# Nanobody contacts with a Leptospira PilZ domain-containing protein

A single histidine, carried on a loop, stood out among the leucines, serines and glutamines of this site on a PilZ domain-containing protein from Leptospira. The binder was a 113-residue nanobody, numbered sequentially rather than by an antibody scheme. All structures and outcomes were computed, and none was measured experimentally.

Target sequence: MMTQSPIHILPRKRTRFRATVVSILSHKNPEQSRILLQDICLLISGKSIIQSQLFYLSRKFSSMNLKSGDEVEFDARIKPDRKGLSSNSIRLNYPTKIFRYSPGKERLLF

Starting nanobody: QVQLQESGGGLVQPGGSLRLSCAASGTTSPLPYVGWYRQAPGKERELVASIIINGSTNYAESVEGRFTISRDNVKNTLYLQMNSLKPEDTAMYYCRDEFEDSWGQGTQVTVSS

Modelled complex:
Amino acid sequence: MMTQSPIHILPRKRTRFRATVVSILSHKNPEQSRILLQDICLLISGKSIIQSQLFYLSRKFSSMNLKSGDEVEFDARIKPDRKGLSSNSIRLNYPTKIFRYSPGKERLLF
Amino acid sequence: QVQLQESGGGLVQPGGSLRLSCAASGTTSPLPYVGWYRQAPGKERELVASIIINGSTNYAESVEGRFTISRDNVKNTLYLQMNSLKPEDTAMYYCRDEFEDSWGQGTQVTVSS
Repeated sequence: MMTQSPIHILPRKRTRFRATVVSILSHKNPEQSRILLQDICLLISGKSIIQSQLFYLSRKFSSMNLKSGDEVEFDARIKPDRKGLSSNSIRLNYPTKIFRYSPGKERLLF
Repeated sequence: QVQLQESGGGLVQPGGSLRLSCAASGTTSPLPYVGWYRQAPGKERELVASIIINGSTNYAESVEGRFTISRDNVKNTLYLQMNSLKPEDTAMYYCRDEFEDSWGQGTQVTVSS
């Protein structure tokens, strides 16, 4: 089970997260393709806040040649998830400044 | 447009097994990301298991080792094999198309002696 009522104790401003890429999910309409991220954590604390979330496969994501198992960092805003399972469900909106982490190597900013 | 229909629920004794099915209609393409959820009386709906089109799976800790999610991309059908059922598994079970965010109507599973 994820943490307790996370929205009232989480940052309201845009902040930085880390997550693991699960898969690129293609759609018949390429503009509707998605990327599935898991283990979404606040970067500074390492606190896991979202088990997984689908994001649209923006050019920022697709230009990075991401693969399953890759780790990414990004800025985003926490919002209530109206389609979530509970009133405390959250999602991340507007991922920007996406960085692909390569362990043991310098950061690559795309 | 895409419609999901669950089946296979029922009454079973503790330690028993059930196999749930979820048939997708209204599309010929395999669903990219689908899952099973459940909701017990007085509780919030929770993820049980999910599977993506490449076959990778994810399970809730409470069911790992006992439940197996699988899919048939030709029939566009999602399955949940539930073994070693416990009274705590009693719930309405729903399939969900995670990609389009649509739900089936649910099938009841009741585990009671």

Each variant was built on the running best, initially the starting nanobody, and compared with it. All edits were made in the binder.

## CDR3 and the target's H27 loop

The first variant combined P32A in CDR1 with F99I in CDR3. P32 had grazed target L25, while F99 lay against target L25, H27 and R34 and made a backbone hydrogen bond to R34. Predicted affinity fell sharply, and no reliable pose emerged. Isoleucine may have been a poor substitute for a flat ring, although the lost proline could also have mattered.

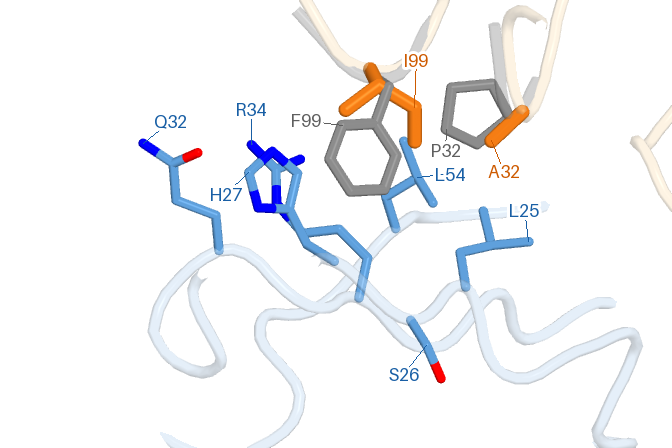
F99I and P32A near target L25, H27 and R34, with old side chains gray, new ones orange and target residues blue. These views use one predicted model apiece and draw its polar contacts as dashes; the text follows the consensus of the predictions, so the two can differ.

F99K replaced the same ring and came with D101E, which lengthened an aspartate salt-bridged to target K83. This variant was predicted to bind far worse and could not be placed with confidence. A lysine beside target R34 plausibly brought charge repulsion, but the edits were not separated.

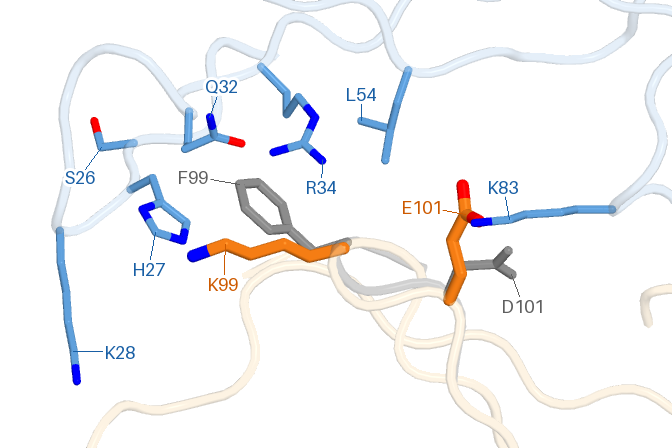
F99K and D101E, laid onto the earlier pose, near target H27, R34 and K83.

F99Y alone added a hydroxyl to the ring lying against target L25, H27 and R34. Versus the running best, the variant bound much more weakly in the prediction. Its pose was uncertain, but so large a response suggested that the site poorly accommodated a longer, more polar ring.

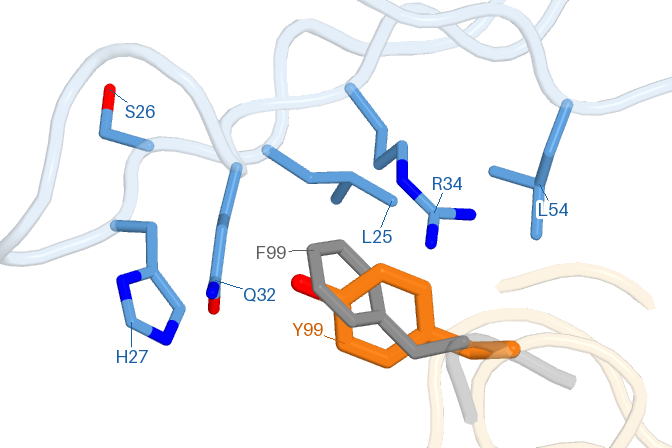
F99Y beside target L25, H27 and R34.

F99Y was next paired with Y33L, which removed a CDR1 ring resting on target L25, L36 and L54. With these edits, predicted binding suffered greatly, and no dependable pose was found. Since F99Y alone had done as much, little could be learned about the leucine.

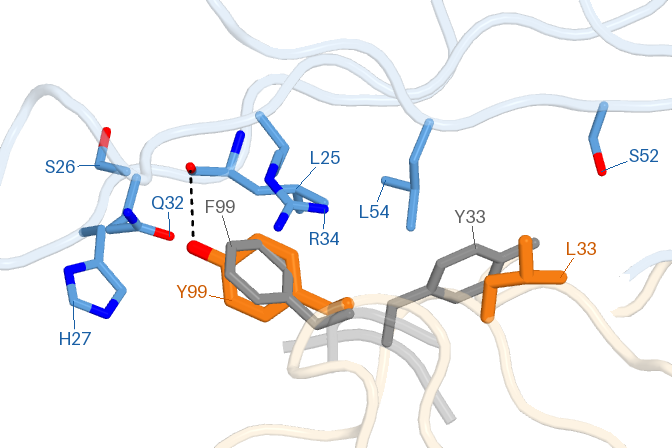
F99Y and Y33L near target L25, H27, R34 and L54.

F99L put an aliphatic side chain in place of the ring by target H27, while N58D charged a CDR2 residue that had skimmed target Q51. Together they plainly weakened modelled binding, leaving the pose unresolved. Hydrophobicity alone was perhaps insufficient at position 99, though the new charge might have contributed.

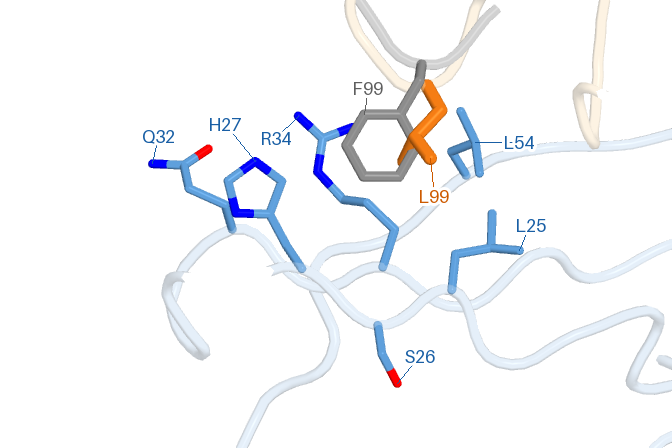
F99L near target L25, H27 and R34.

## CDR1, its neighbours and the target's leucine-bearing strands

Y33W enlarged the ring over target L25, L36 and L54, and R96H replaced a CDR3 arginine that had only brushed target K83. The variant was predicted to bind about as strongly as the running best and was not kept. In a shifted pose, W33 met target L36, S52, Q53 and L54, whereas H96 had no steady partner. Binder N54 gained a hydrogen bond to target Q38, but the F99 backbone bond and a contact between binder E44 and target S86 disappeared. Gains and losses may have cancelled.

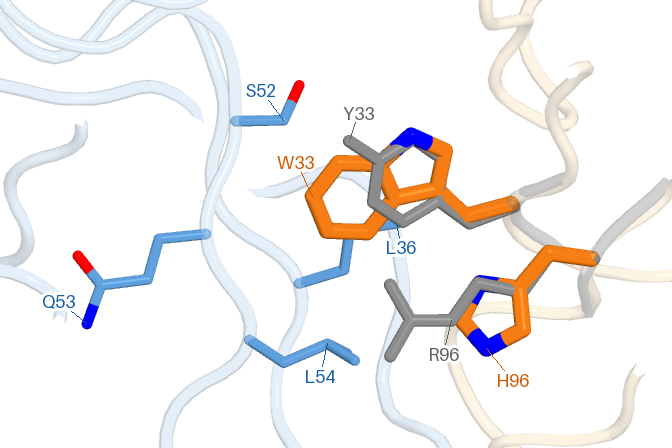
Y33W and R96H, with the old binder laid onto the new pose, shown with target L36, S52, Q53 and L54.

S29R changed a CDR1 serine with no lasting target contact, and E100P replaced a glutamate at the fringe of target H27. Predicted affinity plainly fell, and the complex was not modelled reliably. The old contacts offered little explanation, though proline might have distorted the backbone next to F99.

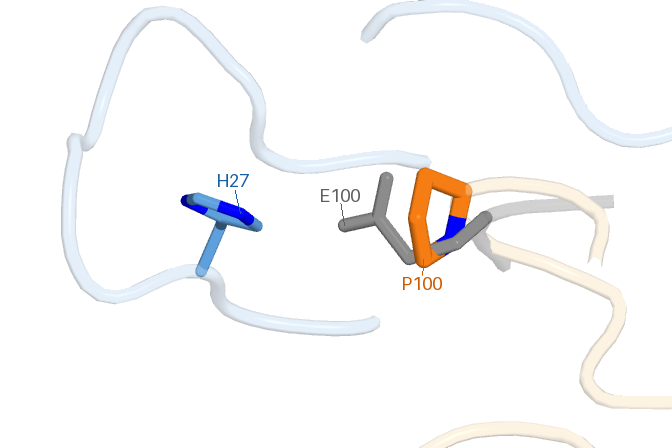
E100P, laid onto the earlier pose, beside target H27.

Y33M exchanged the ring on target L25, L36 and L54 for a flexible chain, and E98L removed a CDR3 charge marginally touching target L54. This variant was predicted to bind plainly better and became the running best. The pose moved: M33 rested on target S52 and L54, while L98 still only grazed L54. Binder I52 reached target V22 and S52, and binder N54 hydrogen-bonded to target Q38. The F99 backbone bond was lost, as were the contacts of binder E44 and W103 with target S86 and L85. Less polar side chains may have favoured this seating, but neither edit could be credited alone.

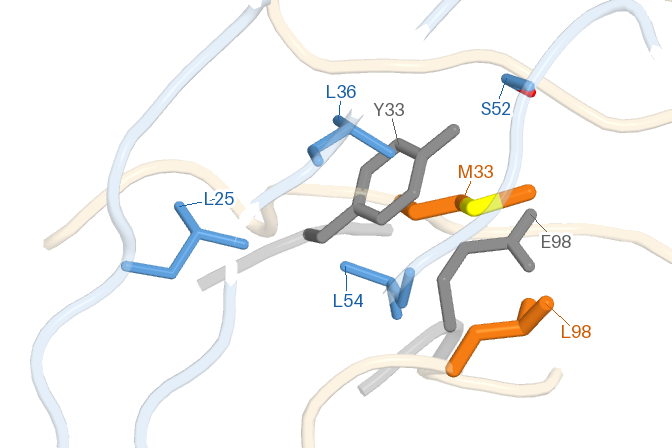
Y33M and E98L near target L25, L36, S52 and L54.

On this background, F99K alone replaced the ring that still lay against target L25, H27 and R34. Versus the running best, its computed binding was far weaker, with no trustworthy pose. Lysine was thus damaging by itself, probably by removing ring packing and bringing positive charge near R34.

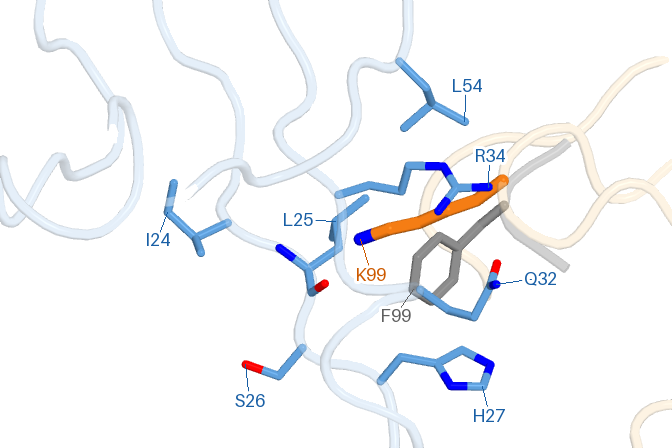
F99K, laid onto the earlier pose, near target L25, H27 and R34.

P32R and N58F altered a proline now settled against target L25 and an asparagine touching target Q51 and S87. With this pair, predicted binding suffered severely, and the placement was uncertain. Either a bulky charge beside the leucine or a ring among polar residues could have been responsible.

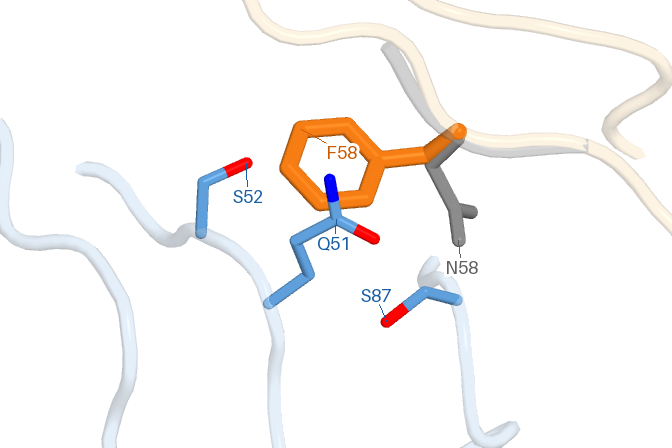
N58F, laid onto the earlier pose, near target Q51, S52 and S87.

F99Y was then tried in the shifted pose, again changing the ring on target L25, H27 and R34. It plainly weakened predicted binding. Y99 kept L25 and R34 but exchanged H27 for target L54, suggesting that the hydroxyl disturbed the ring's fit against the histidine.

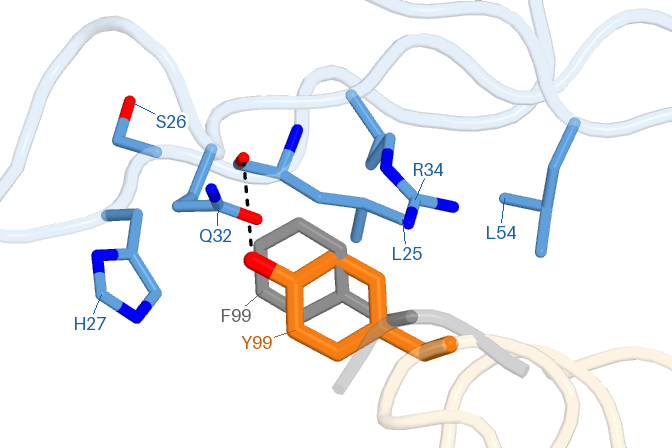
F99Y among target L25, H27, R34 and L54.

M33F restored a ring, without the original hydroxyl, where methionine had touched target S52 and L54. The variant was predicted to bind much more strongly and became the running best. F33 retained both partners and added target L36, Q53 and S87, although binder I52 lost target S52. A rigid, nonpolar ring probably filled this space more completely than methionine.

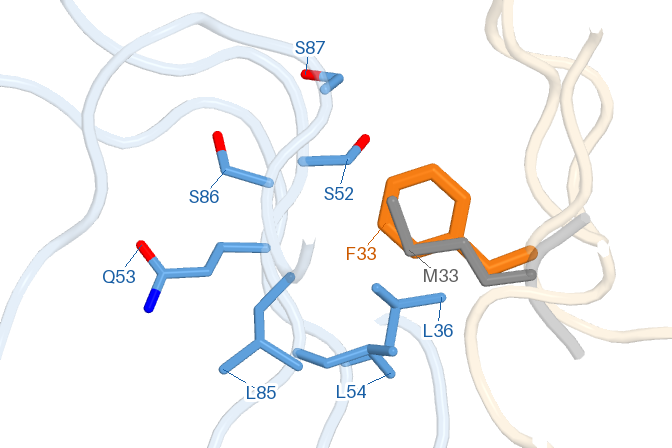
M33F among target L36, S52, Q53, L54 and S87.

## CDR2 and the target's G84 loop

T57S trimmed a CDR2 residue whose backbone had hydrogen-bonded to target Q51, and L98F enlarged one loosely adjoining target L54, G84 and S86. Predicted affinity plainly rose, and both edits were carried forward. S57 kept only a faint contact with Q51, while F98 lay against G84. Glycine leaves its backbone exposed to a flat ring, which might explain the gain, but L98F was not tested alone.

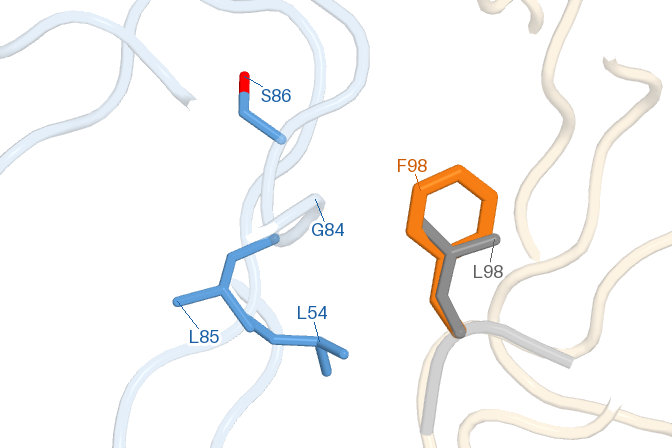
L98F near target L54, G84, L85 and S86.

P32N replaced the proline against target L25, and S56G removed a CDR2 side chain lightly touching target Q38 and Q51. This variant was predicted to bind far worse, and no pose was well supported. Both edits could have loosened their loops, and asparagine was probably a poorer partner for leucine.

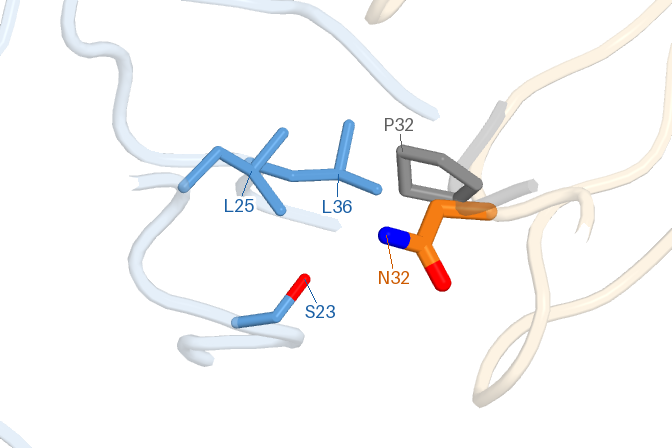
P32N, laid onto the earlier pose, near target S23, L25 and L36.

N58F returned, now with R96N. N58 had touched target Q51 and hydrogen-bonded to the backbone of target S87, while R96 lay along target G84 and bonded to its backbone. Versus the running best, modelled binding was much weaker. F58 contacted target Q51, S87 and N88, and binder E64 met target M1, but N96 made no stable contact. The added packing apparently did not repay the lost hydrogen bonds.

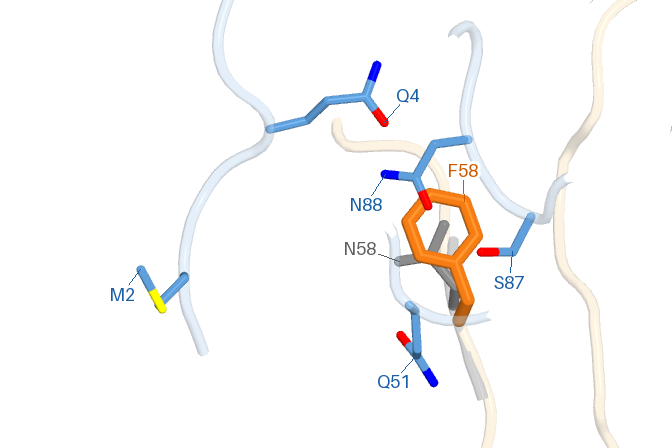
N58F near target Q51, S87 and N88.

F33E put a carboxylate in place of the ring on target L36, S52, L54 and S87, and S56G again removed the serine near target Q38 and Q51. Predicted binding suffered heavily, with no credible pose. Burying a charge against leucines was a likely cost, although S56G was never isolated.

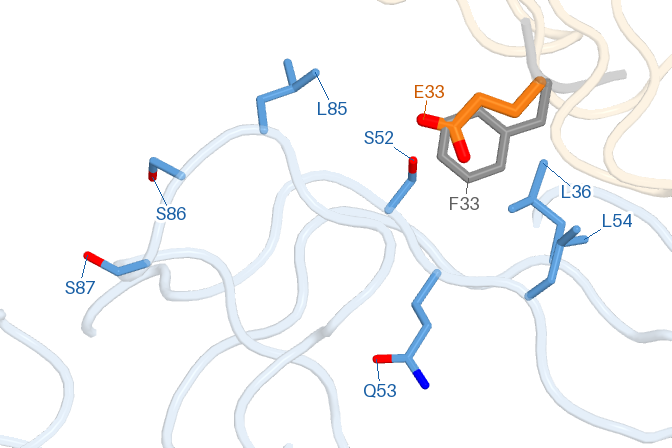
F33E, laid onto the earlier pose, near target L36, S52, L54 and S87.

## The interface as a whole

The best design carried Y33F, T57S and E98F relative to the start. It was predicted to bind far better, with a confidently modelled interface.

Final nanobody: QVQLQESGGGLVQPGGSLRLSCAASGTTSPLPFVGWYRQAPGKERELVASIIINGSSNYAESVEGRFTISRDNVKNTLYLQMNSLKPEDTAMYYCRDFFEDSWGQGTQVTVSS

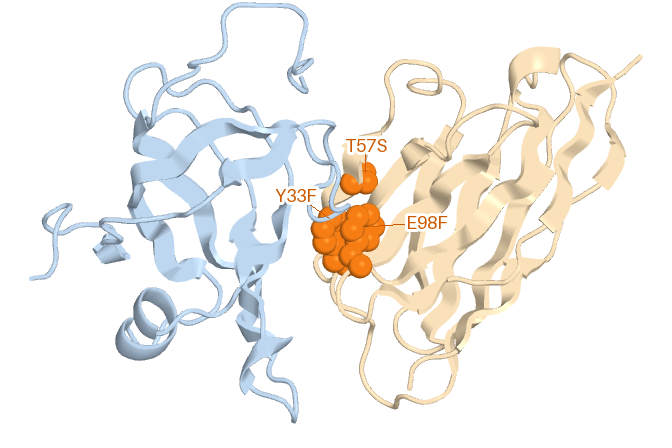
The final complex, with the target pale blue, the binder pale orange and side chains differing from the start as orange spheres.

The predictions favoured phenylalanine at binder position 33, over target L36, S52, L54 and S87, and at 99, against target L25, H27 and R34. Single edits supported both choices, whereas F98 against target G84 rested on a paired edit. Around these rings, binder P32 covered target L25, I52 met target V22, L36 and Q38, and framework L47 touched target S87. Hydrogen bonds ran from binder N54 to target Q38, and from binder N58 and R96 to the backbone of target S87 and G84.

The predictions most clearly disfavoured tyrosine or lysine at 99. On weaker evidence from paired edits, they also argued against aliphatic residues at 99, a negative charge at 33, proline at 100, replacing P32, and giving up the backbone-binding side chains of N58 and R96.